# Designing a minibinder against a NifU C-terminal domain

The target is a bacterial protein containing a NifU C-terminal domain, a fold associated with iron-sulfur cluster assembly. The site spans a helical surface, the neighbouring strands and adjoining loops, and mixes hydrophobic with charged side chains.

Target sequence: MEPYDLLEACKKAISEYVEPSLQMDGGRIEVAGLDGKILQVRLLGTCGSCPSAVRAVLFGIEEELRKHLPEIDFVEAIP

The starting binder has 75 residues and three helices: PSEEEEIDELVDYLKERFVERGITDLDLIARTLYRQARFYRSMGMYRYGDRIEEAADEVLAEVKAKKKKKKKKKN

The predicted pose of the binder on its target:
């Protein structure tokens, strides 16, 4: 088996710890990839349409993700 | 708060997060800021995108300035 795969760990953590909270607000998230320790996601659903909402959502995702994967630097949204 | 204040706060936040994490790779910083500019533009937030791109341009200019300071006139 391969060594630890950070991208797969991120996908699992997002699915287990982040998606339930987003679903409560009608949001969805897709993991798009990594650039180093920066996780790239796409925000889908109703929570991706204004700057302050996007920033707040991303910050919450980032905080939750880092509780489980502290080596992650940031979470960023892409188109 | 006004839109200009929101943009200023966002740009400051995006820049300061790198410092807080101890990230000094200027090429990575610029690349990340350019991606964020494209994201905000994709939502129609052109002023946000323009300001974030400006910050990325400044980072790249800093890289180029450091290279120019290393004059090779020593040989």
């Amino acid at each position: 088996m391969e060594p630890y795969d950070l991208l797969e760990a991120c996908k699992k953590a997002i699915s287990e710890y982040v998606e339930p909270s987003l679903q409560m607000d009608g949001g969805r998230i897709e993991v798009a990839g990594l650039d180093g320790k920066i996780l790239q996601v796409r925000l889908l659903g109703t929570c991706g349409s204004c700057p302050s909402a996007v920033r707040a959502v991303l910050f919450g995702i980032e905080e939750e993700l880092r509780k489980h994967l502290p080596e992650i630097d940031f979470v960023e949204a892409i188109p | 708060p006004s839109e200009e204040e929101e943009i200023d706060e966002l740009v400051d936040y995006l820049k300061e997060r790198f410092v807080e994490r101890g990230i000094t790779d200027l090429d990575l910083i610029a690349r990340t800021l350019y991606r964020q500019a494209r994201f905000y533009r994709s939502m129609g937030m052109y002023r946000y995108g323009d300001r974030i791109e400006e910050a990325a341009d400044e980072v790249l200019a800093e890289v180029k300035a450091k290279k120019k300071k290393k004059k090779k006139k020593k040989n």

All structures and binding effects here are computed, not measured, and may be mistaken.

## 1. Binder positions 21, 28 and 45

With R21K, L28V and M45L, predicted binding is essentially unchanged, and the starting design remains the running best. Lys21, in helix 1, stays against target Asp73 but lacks the arginine's salt bridge and backbone hydrogen bonds. Val28, in helix 2, no longer reaches target Ile38, while loop residue Leu45 still covers target Pro51. These conservative swaps appear tolerable together.

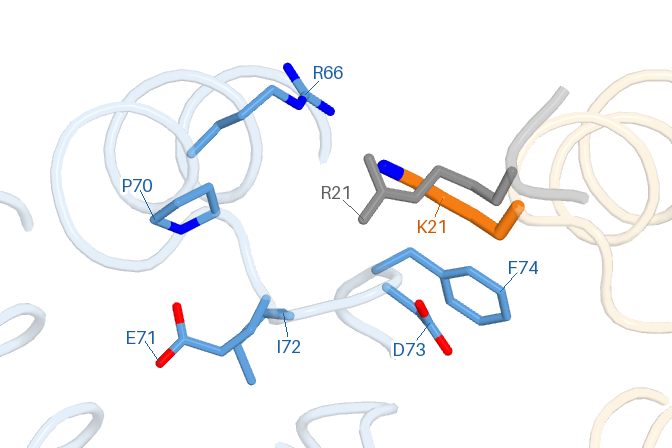
R21K beside target Arg66, Asp73 and Phe74, with the old side chain gray, the new one orange and target residues blue. Throughout, dashed lines are the polar contacts of just the one model drawn; the description keeps to bonds found in a majority of the models.

## 2. Binder positions 21, 28 and 43

Predicted affinity decreases sharply with R21L, L28Y and M43Y, and no reliable binding arrangement emerges. Leucine cannot reproduce Arg21's polar bonds around target Asp73, and the tyrosines add bulk to helix 2. Any of these could be responsible.

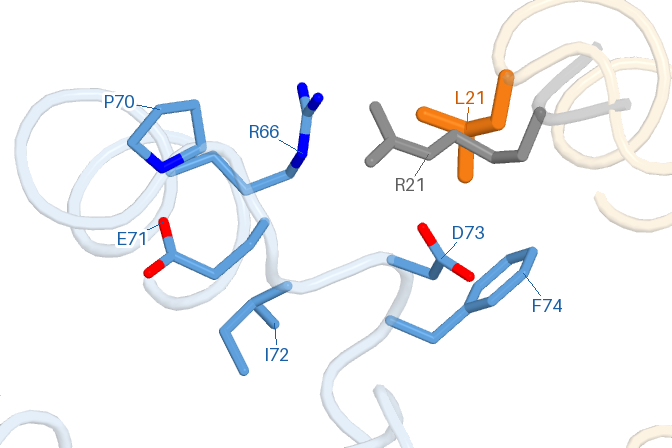
R21L near target Pro70, Ile72 and Asp73.

## 3. Binder positions 17, 23 and 31

The mutant R17Y, I23K, R31Y is expected to be a much weaker binder, and its placement is uncertain. It gives up the salt bridges from Arg17 (helix 1) to target Glu62 and from Arg31 (helix 2) to target Asp35. It also puts a charge where loop residue Ile23 lay against target Phe74.

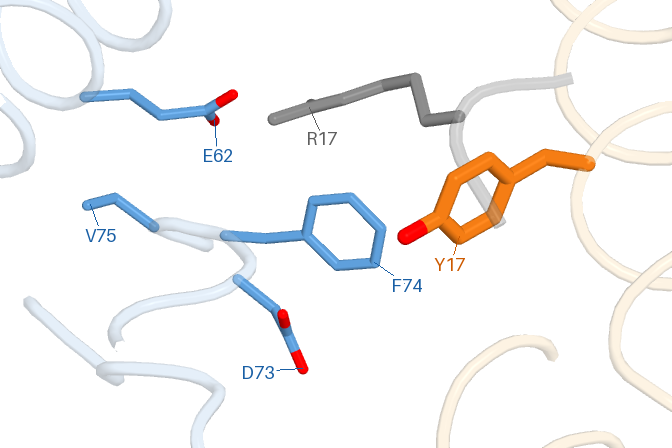
R17Y, laid onto the earlier design's pose, near target Glu62 and Phe74.

## 4. Binder positions 42, 43 and 48

The modelled interface deteriorates with S42T, M43Q and Y48D. In helix 2, Thr42 keeps serine's contact with target Pro79, and Gln43 stays peripheral. In helix 3, Asp48 loses the tyrosine's contact with target Pro51, a plausible cost because aromatic rings sit well on proline. The binder's Arg21 also shifts its salt bridge from target Asp73 to Glu62.

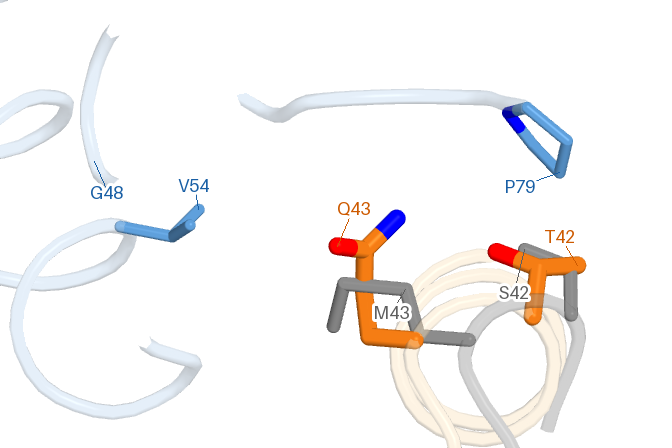
M43Q and S42T with target Gly48, Val54 and Pro79.

## 5. Binder positions 9, 17 and 31

Combining E9M, R17Q and R31A is predicted to be very harmful, leaving no dependable model of the complex. Glu9, in helix 1, only grazed target Arg55, so suspicion falls on losing the arginines that paired with target Glu62 and Asp35.

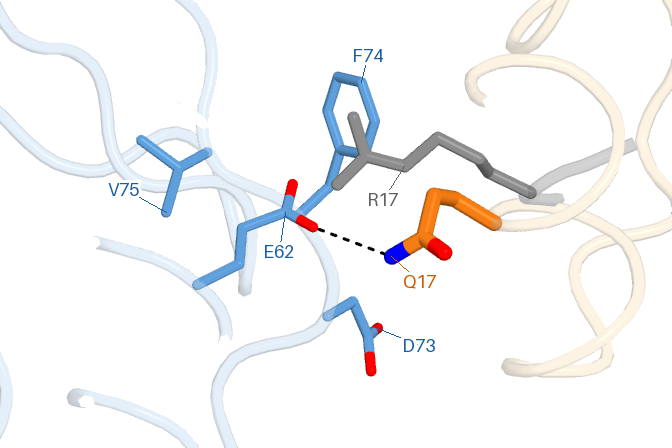
R17Q beside target Glu62, Phe74 and Val75.

## 6. Binder positions 36 and 39

The helix 2 swaps Q36N and F39Y are predicted to be harmless, without displacing the running best. The shorter Asn36 loses glutamine's hydrogen bond to the backbone of target Ala77. Tyr39 leaves target Val54 but keeps a ring against Ala77, Ile78 and Pro79, which may be enough.

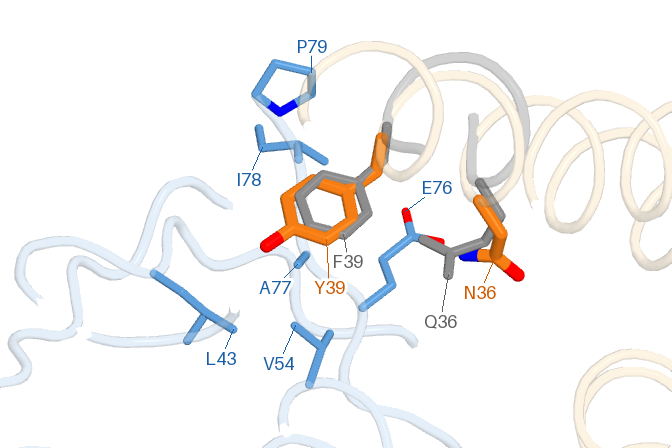
F39Y and Q36N among target Val54, Glu76, Ala77 and Ile78.

## 7. Binder positions 13, 38 and 55

Predicted affinity increases with Y13W, R38A and A55V, and this mutant becomes the running best. In helix 1, Trp13 rests against target Arg55, which tyrosine only brushed; a broad indole suits arginine's flat, charged end. Ala38 (helix 2) remains marginal and Val55 (helix 3) has no lasting target contact. Tryptophan is the likeliest contributor, though it is not tested alone.

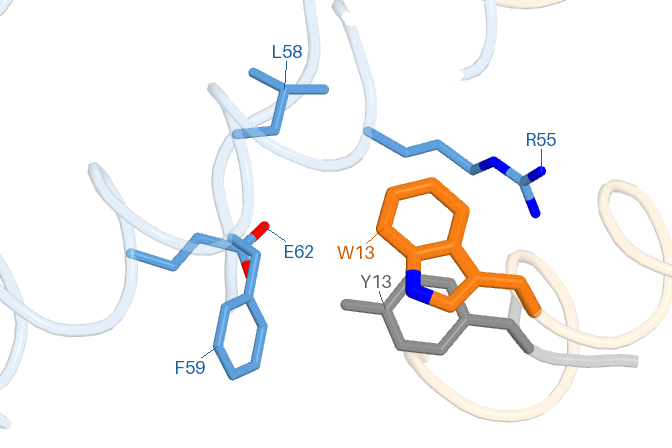
Y13W with target Arg55, Phe59 and Glu62.

## 8. Binder positions 21 and 23

Predicted binding is reduced by R21N and I23N. Both asparagines hydrogen-bond to target Asp73, but Arg21's salt bridge to it disappears, as does Ile23's contact with target Phe74. Small neutral amides seem poor substitutes for charge and hydrophobic cover.

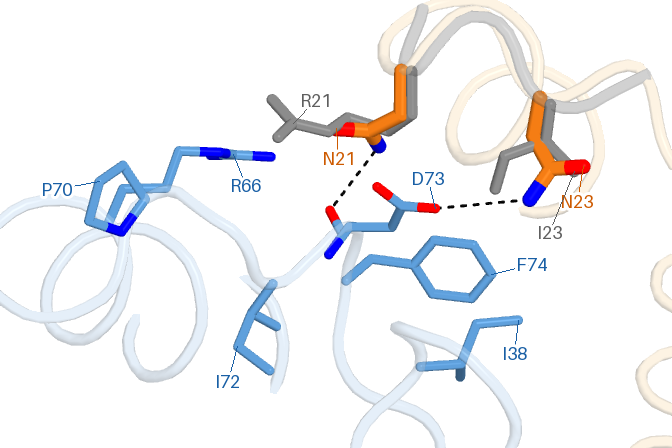
R21N and I23N around target Asp73 and Phe74.

## 9. Binder positions 28 and 38

With L28K and A38L, the modelled interface deteriorates greatly. Lys28 keeps leucine's contact with target Ile38 but leaves Asp35, forming no salt bridge. Leu38, like alanine, hardly reaches target Pro79. A charge beside the isoleucine may be costly, but these small contact changes do not explain so large a drop.

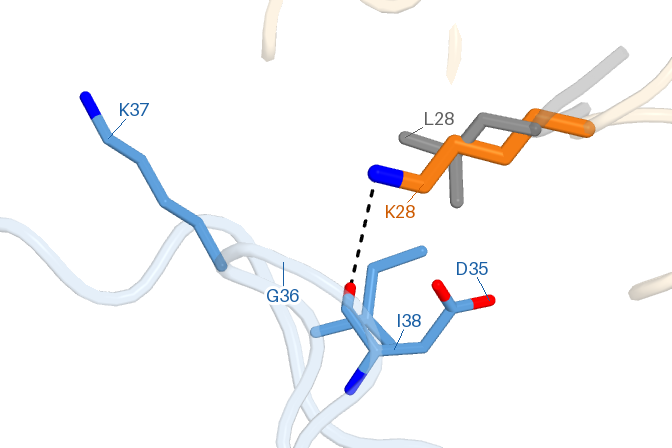
L28K beside target Asp35 and Ile38.

## 10. Binder positions 13, 35 and 42

A much weaker binder is expected from W13D, R35Y and S42L, which yield no trustworthy pose. The swaps strip the indole from target Arg55, remove the helix 2 arginine bridging target Asp35 and Glu76, and add bulk beside target Pro79. Their effects cannot be separated.

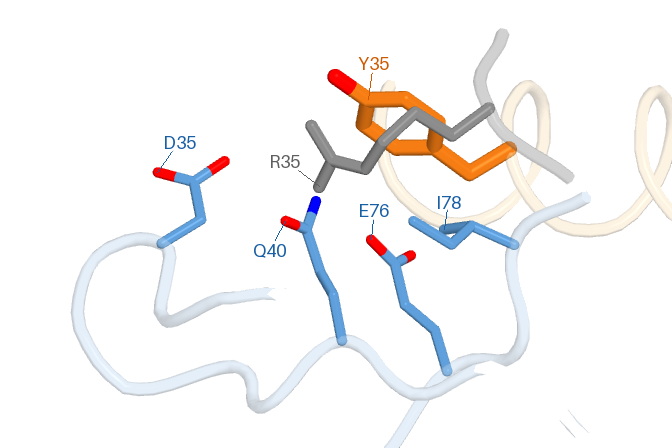
R35Y with target Asp35, Gln40 and Glu76.

## 11. Binder positions 21, 36 and 39

The swaps R21E, Q36M and F39Y greatly reduce predicted binding. Glu21 pairs with target Arg66 but sits close to the acidic Glu62 and Asp73. Met36 loses glutamine's hydrogen bonds to target Glu76 and Ala77. Tyr39 keeps the ring's contacts and was tolerated in mutant 6, so the other swaps, particularly the charge reversal, are more suspect.

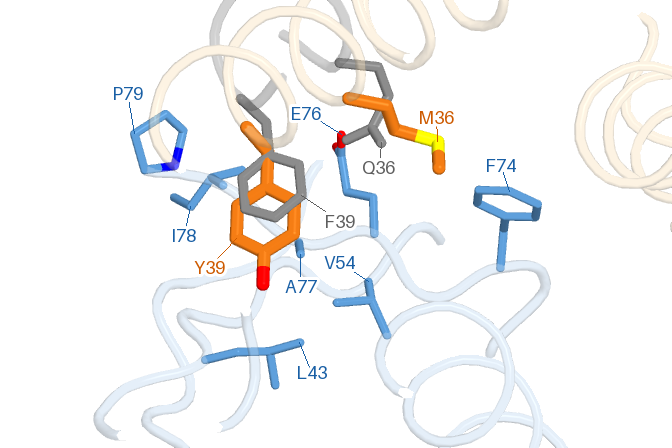
F39Y and Q36M near target Val54, Glu76 and Ala77.

## 12. Binder positions 17, 18 and 21

Predicted affinity decreases steeply for R17F, F18V and R21M, and the binder cannot be placed with confidence. Helix 1 loses the charges that met target Glu62 and Asp73, along with the ring that lay on target Phe74. Hydrophobic side chains alone probably cannot satisfy this partly acidic patch.

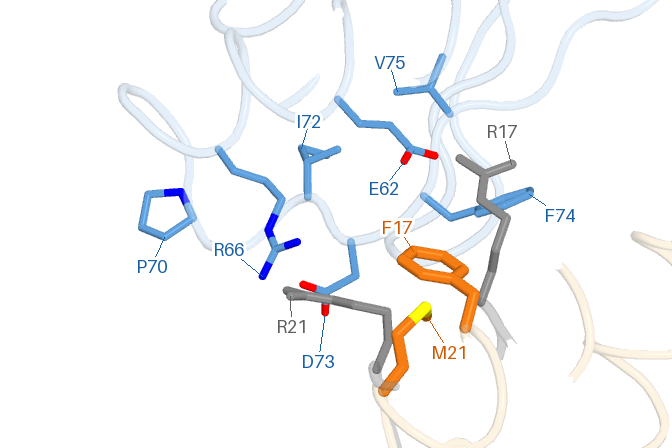
R21M and R17F near target Glu62, Asp73 and Phe74.

## 13. Binder positions 17 and 45

The modelled interface improves with R17K and M45Y, which join the running best. Lys17 drops arginine's hydrogen bond to the backbone of target Val75 but preserves the Glu62 salt bridge, unlike the uncharged replacements. Tyr45 covers target Pro51 as methionine did and adds a hydrogen bond to the Ser49 backbone. The binder's Arg21 also gains a salt bridge to target Glu62, so the credit is uncertain.

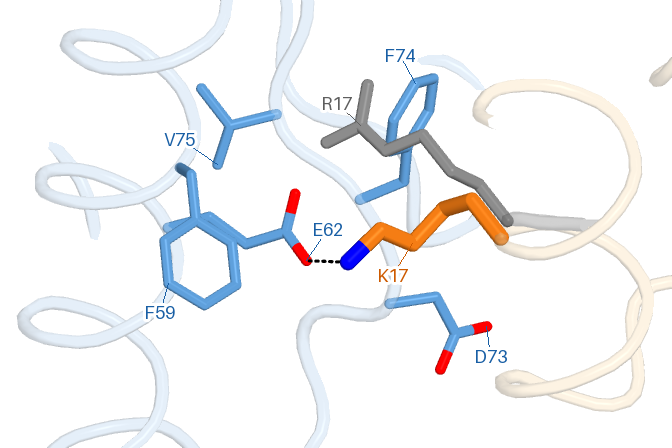
R17K with target Glu62, Phe74 and Val75.

## 14. Binder positions 35 and 48

Together, R35Q and Y48G are predicted to be severely harmful. Gln35 only skims the target strands where arginine paired with Asp35 and Glu76, and Gly48 offers no side chain to target Pro51. Glycine may also loosen helix 3.

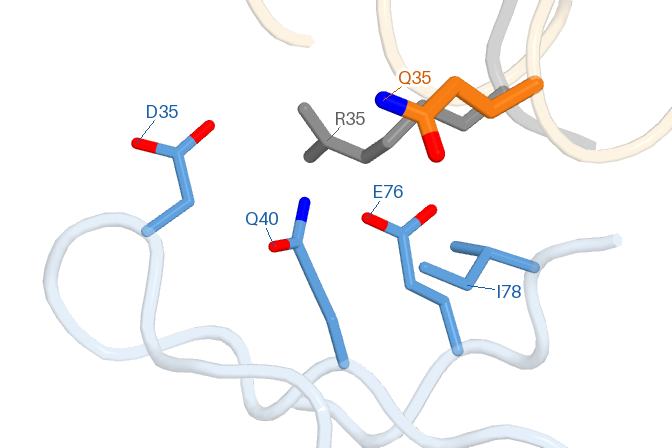
R35Q facing target Asp35, Glu76 and Ile78.

## 15. Binder positions 10 and 28

Predicted binding is strongly reduced by L10Q and L28F. In helix 1, Gln10 keeps leucine's contact with target Arg55 and adds a hydrogen bond, while Phe28 still touches target Asp35 and Ile38. The binder's Ile23 and Arg35 lose some packing, perhaps through crowding by the ring, but the contacts explain little of the decline.

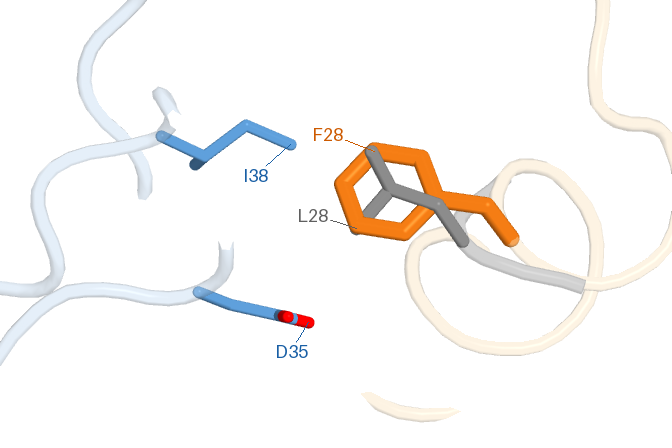
L28F against target Asp35 and Ile38.

## 16. Binder positions 10, 23 and 31

The mutant L10R, I23D, R31K is expected to bind far more weakly, with no settled orientation. Judging from the earlier structure, Arg10 would face target Arg55 and Asp23 would face target Asp73, inviting repulsion in both places. Lys31 keeps its charge, but may not reach target Asp35 as arginine did.

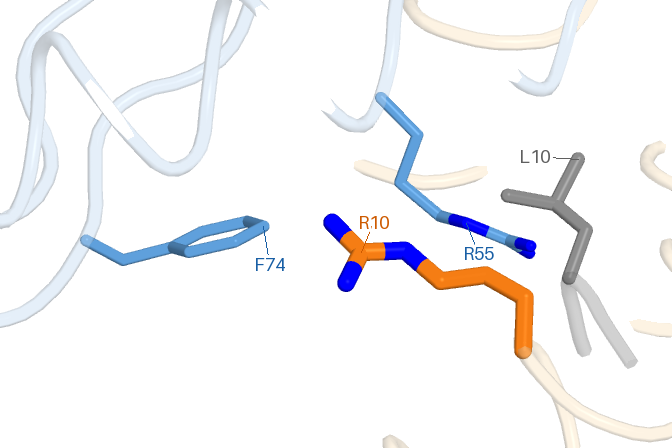
L10R, laid onto the earlier design's pose, near target Arg55 and Phe74.

## 17. Binder positions 28, 35 and 48

Predicted affinity decreases markedly with L28Q, R35M and Y48Q. Gln28 still meets target Ile38 and Gln48 still meets target Pro51, though with more polar surfaces. Met35 lies against target Glu76 and Ile78 without arginine's salt bridges, suggesting that filling the space is not enough.

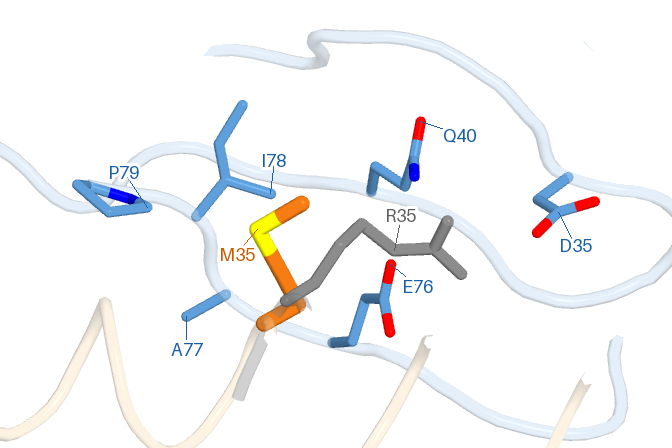
R35M among target Asp35, Glu76 and Ile78.

## 18. Binder positions 43, 64 and 75

The swaps M43F, K64L and N75Q are predicted to be helpful and are carried forward. Phe43 sits on target Val54 as methionine did, possibly covering it better with a broad, rigid ring. Positions 64 (helix 3) and 75 (the terminus) have no stable target contact before or after, so the source of the gain is unresolved.

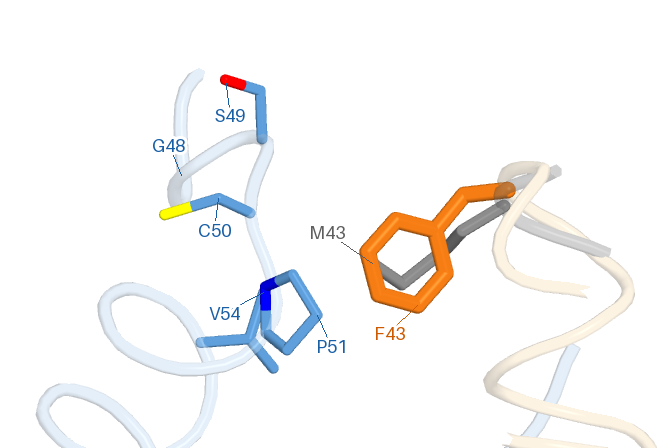
M43F near target Cys50, Pro51 and Val54.

## What the target asks of a binder

The best design overall is mutant 18, which carries Y13W, R17K, R38A, M43F, M45Y, A55V, K64L and N75Q. It is expected to be a far stronger binder than the starting design, and its interface is modelled with confidence.

Final sequence: PSEEEEIDELVDWLKEKFVERGITDLDLIARTLYRQAAFYRSFGYYRYGDRIEEVADEVLAEVLAKKKKKKKKKQ

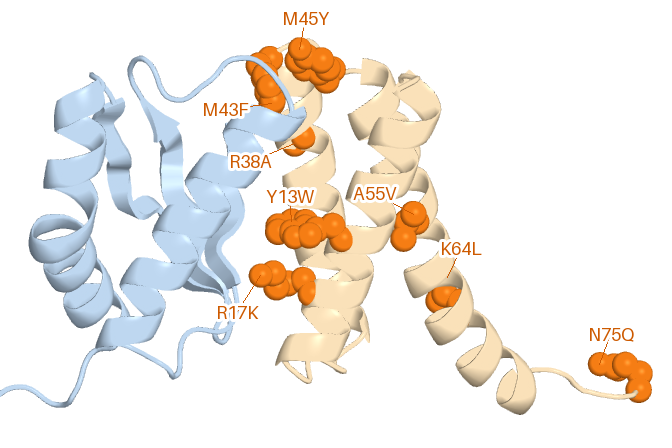
The final complex, with the target pale blue, the binder pale orange and side chains that differ from the start as orange spheres.

Because every mutant combines swaps, preferences at single positions are inferences. The predictions favor positive charge opposite the target's acids: lysine or arginine at binder positions 17 and 21, near Glu62 and Asp73, and arginine at 31 and 35, for Asp35 and Glu76.

They also favor aromatic cover, with binder Trp13 on target Arg55, Phe39 and Phe43 around target Val54, and Tyr40, Tyr45 and Tyr48 on target Pro51. Modest aliphatic side chains suit binder position 10, beside target Arg55, and positions 23 and 28, beside target Ile38.

The changes to avoid, by these predictions, are neutralizing or reversing the basic residues, putting polar or charged groups at binder positions 10, 23 and 28, enlarging 28 to an aromatic, and removing the ring at 48. An extra hydrogen bond does not reliably repay such losses.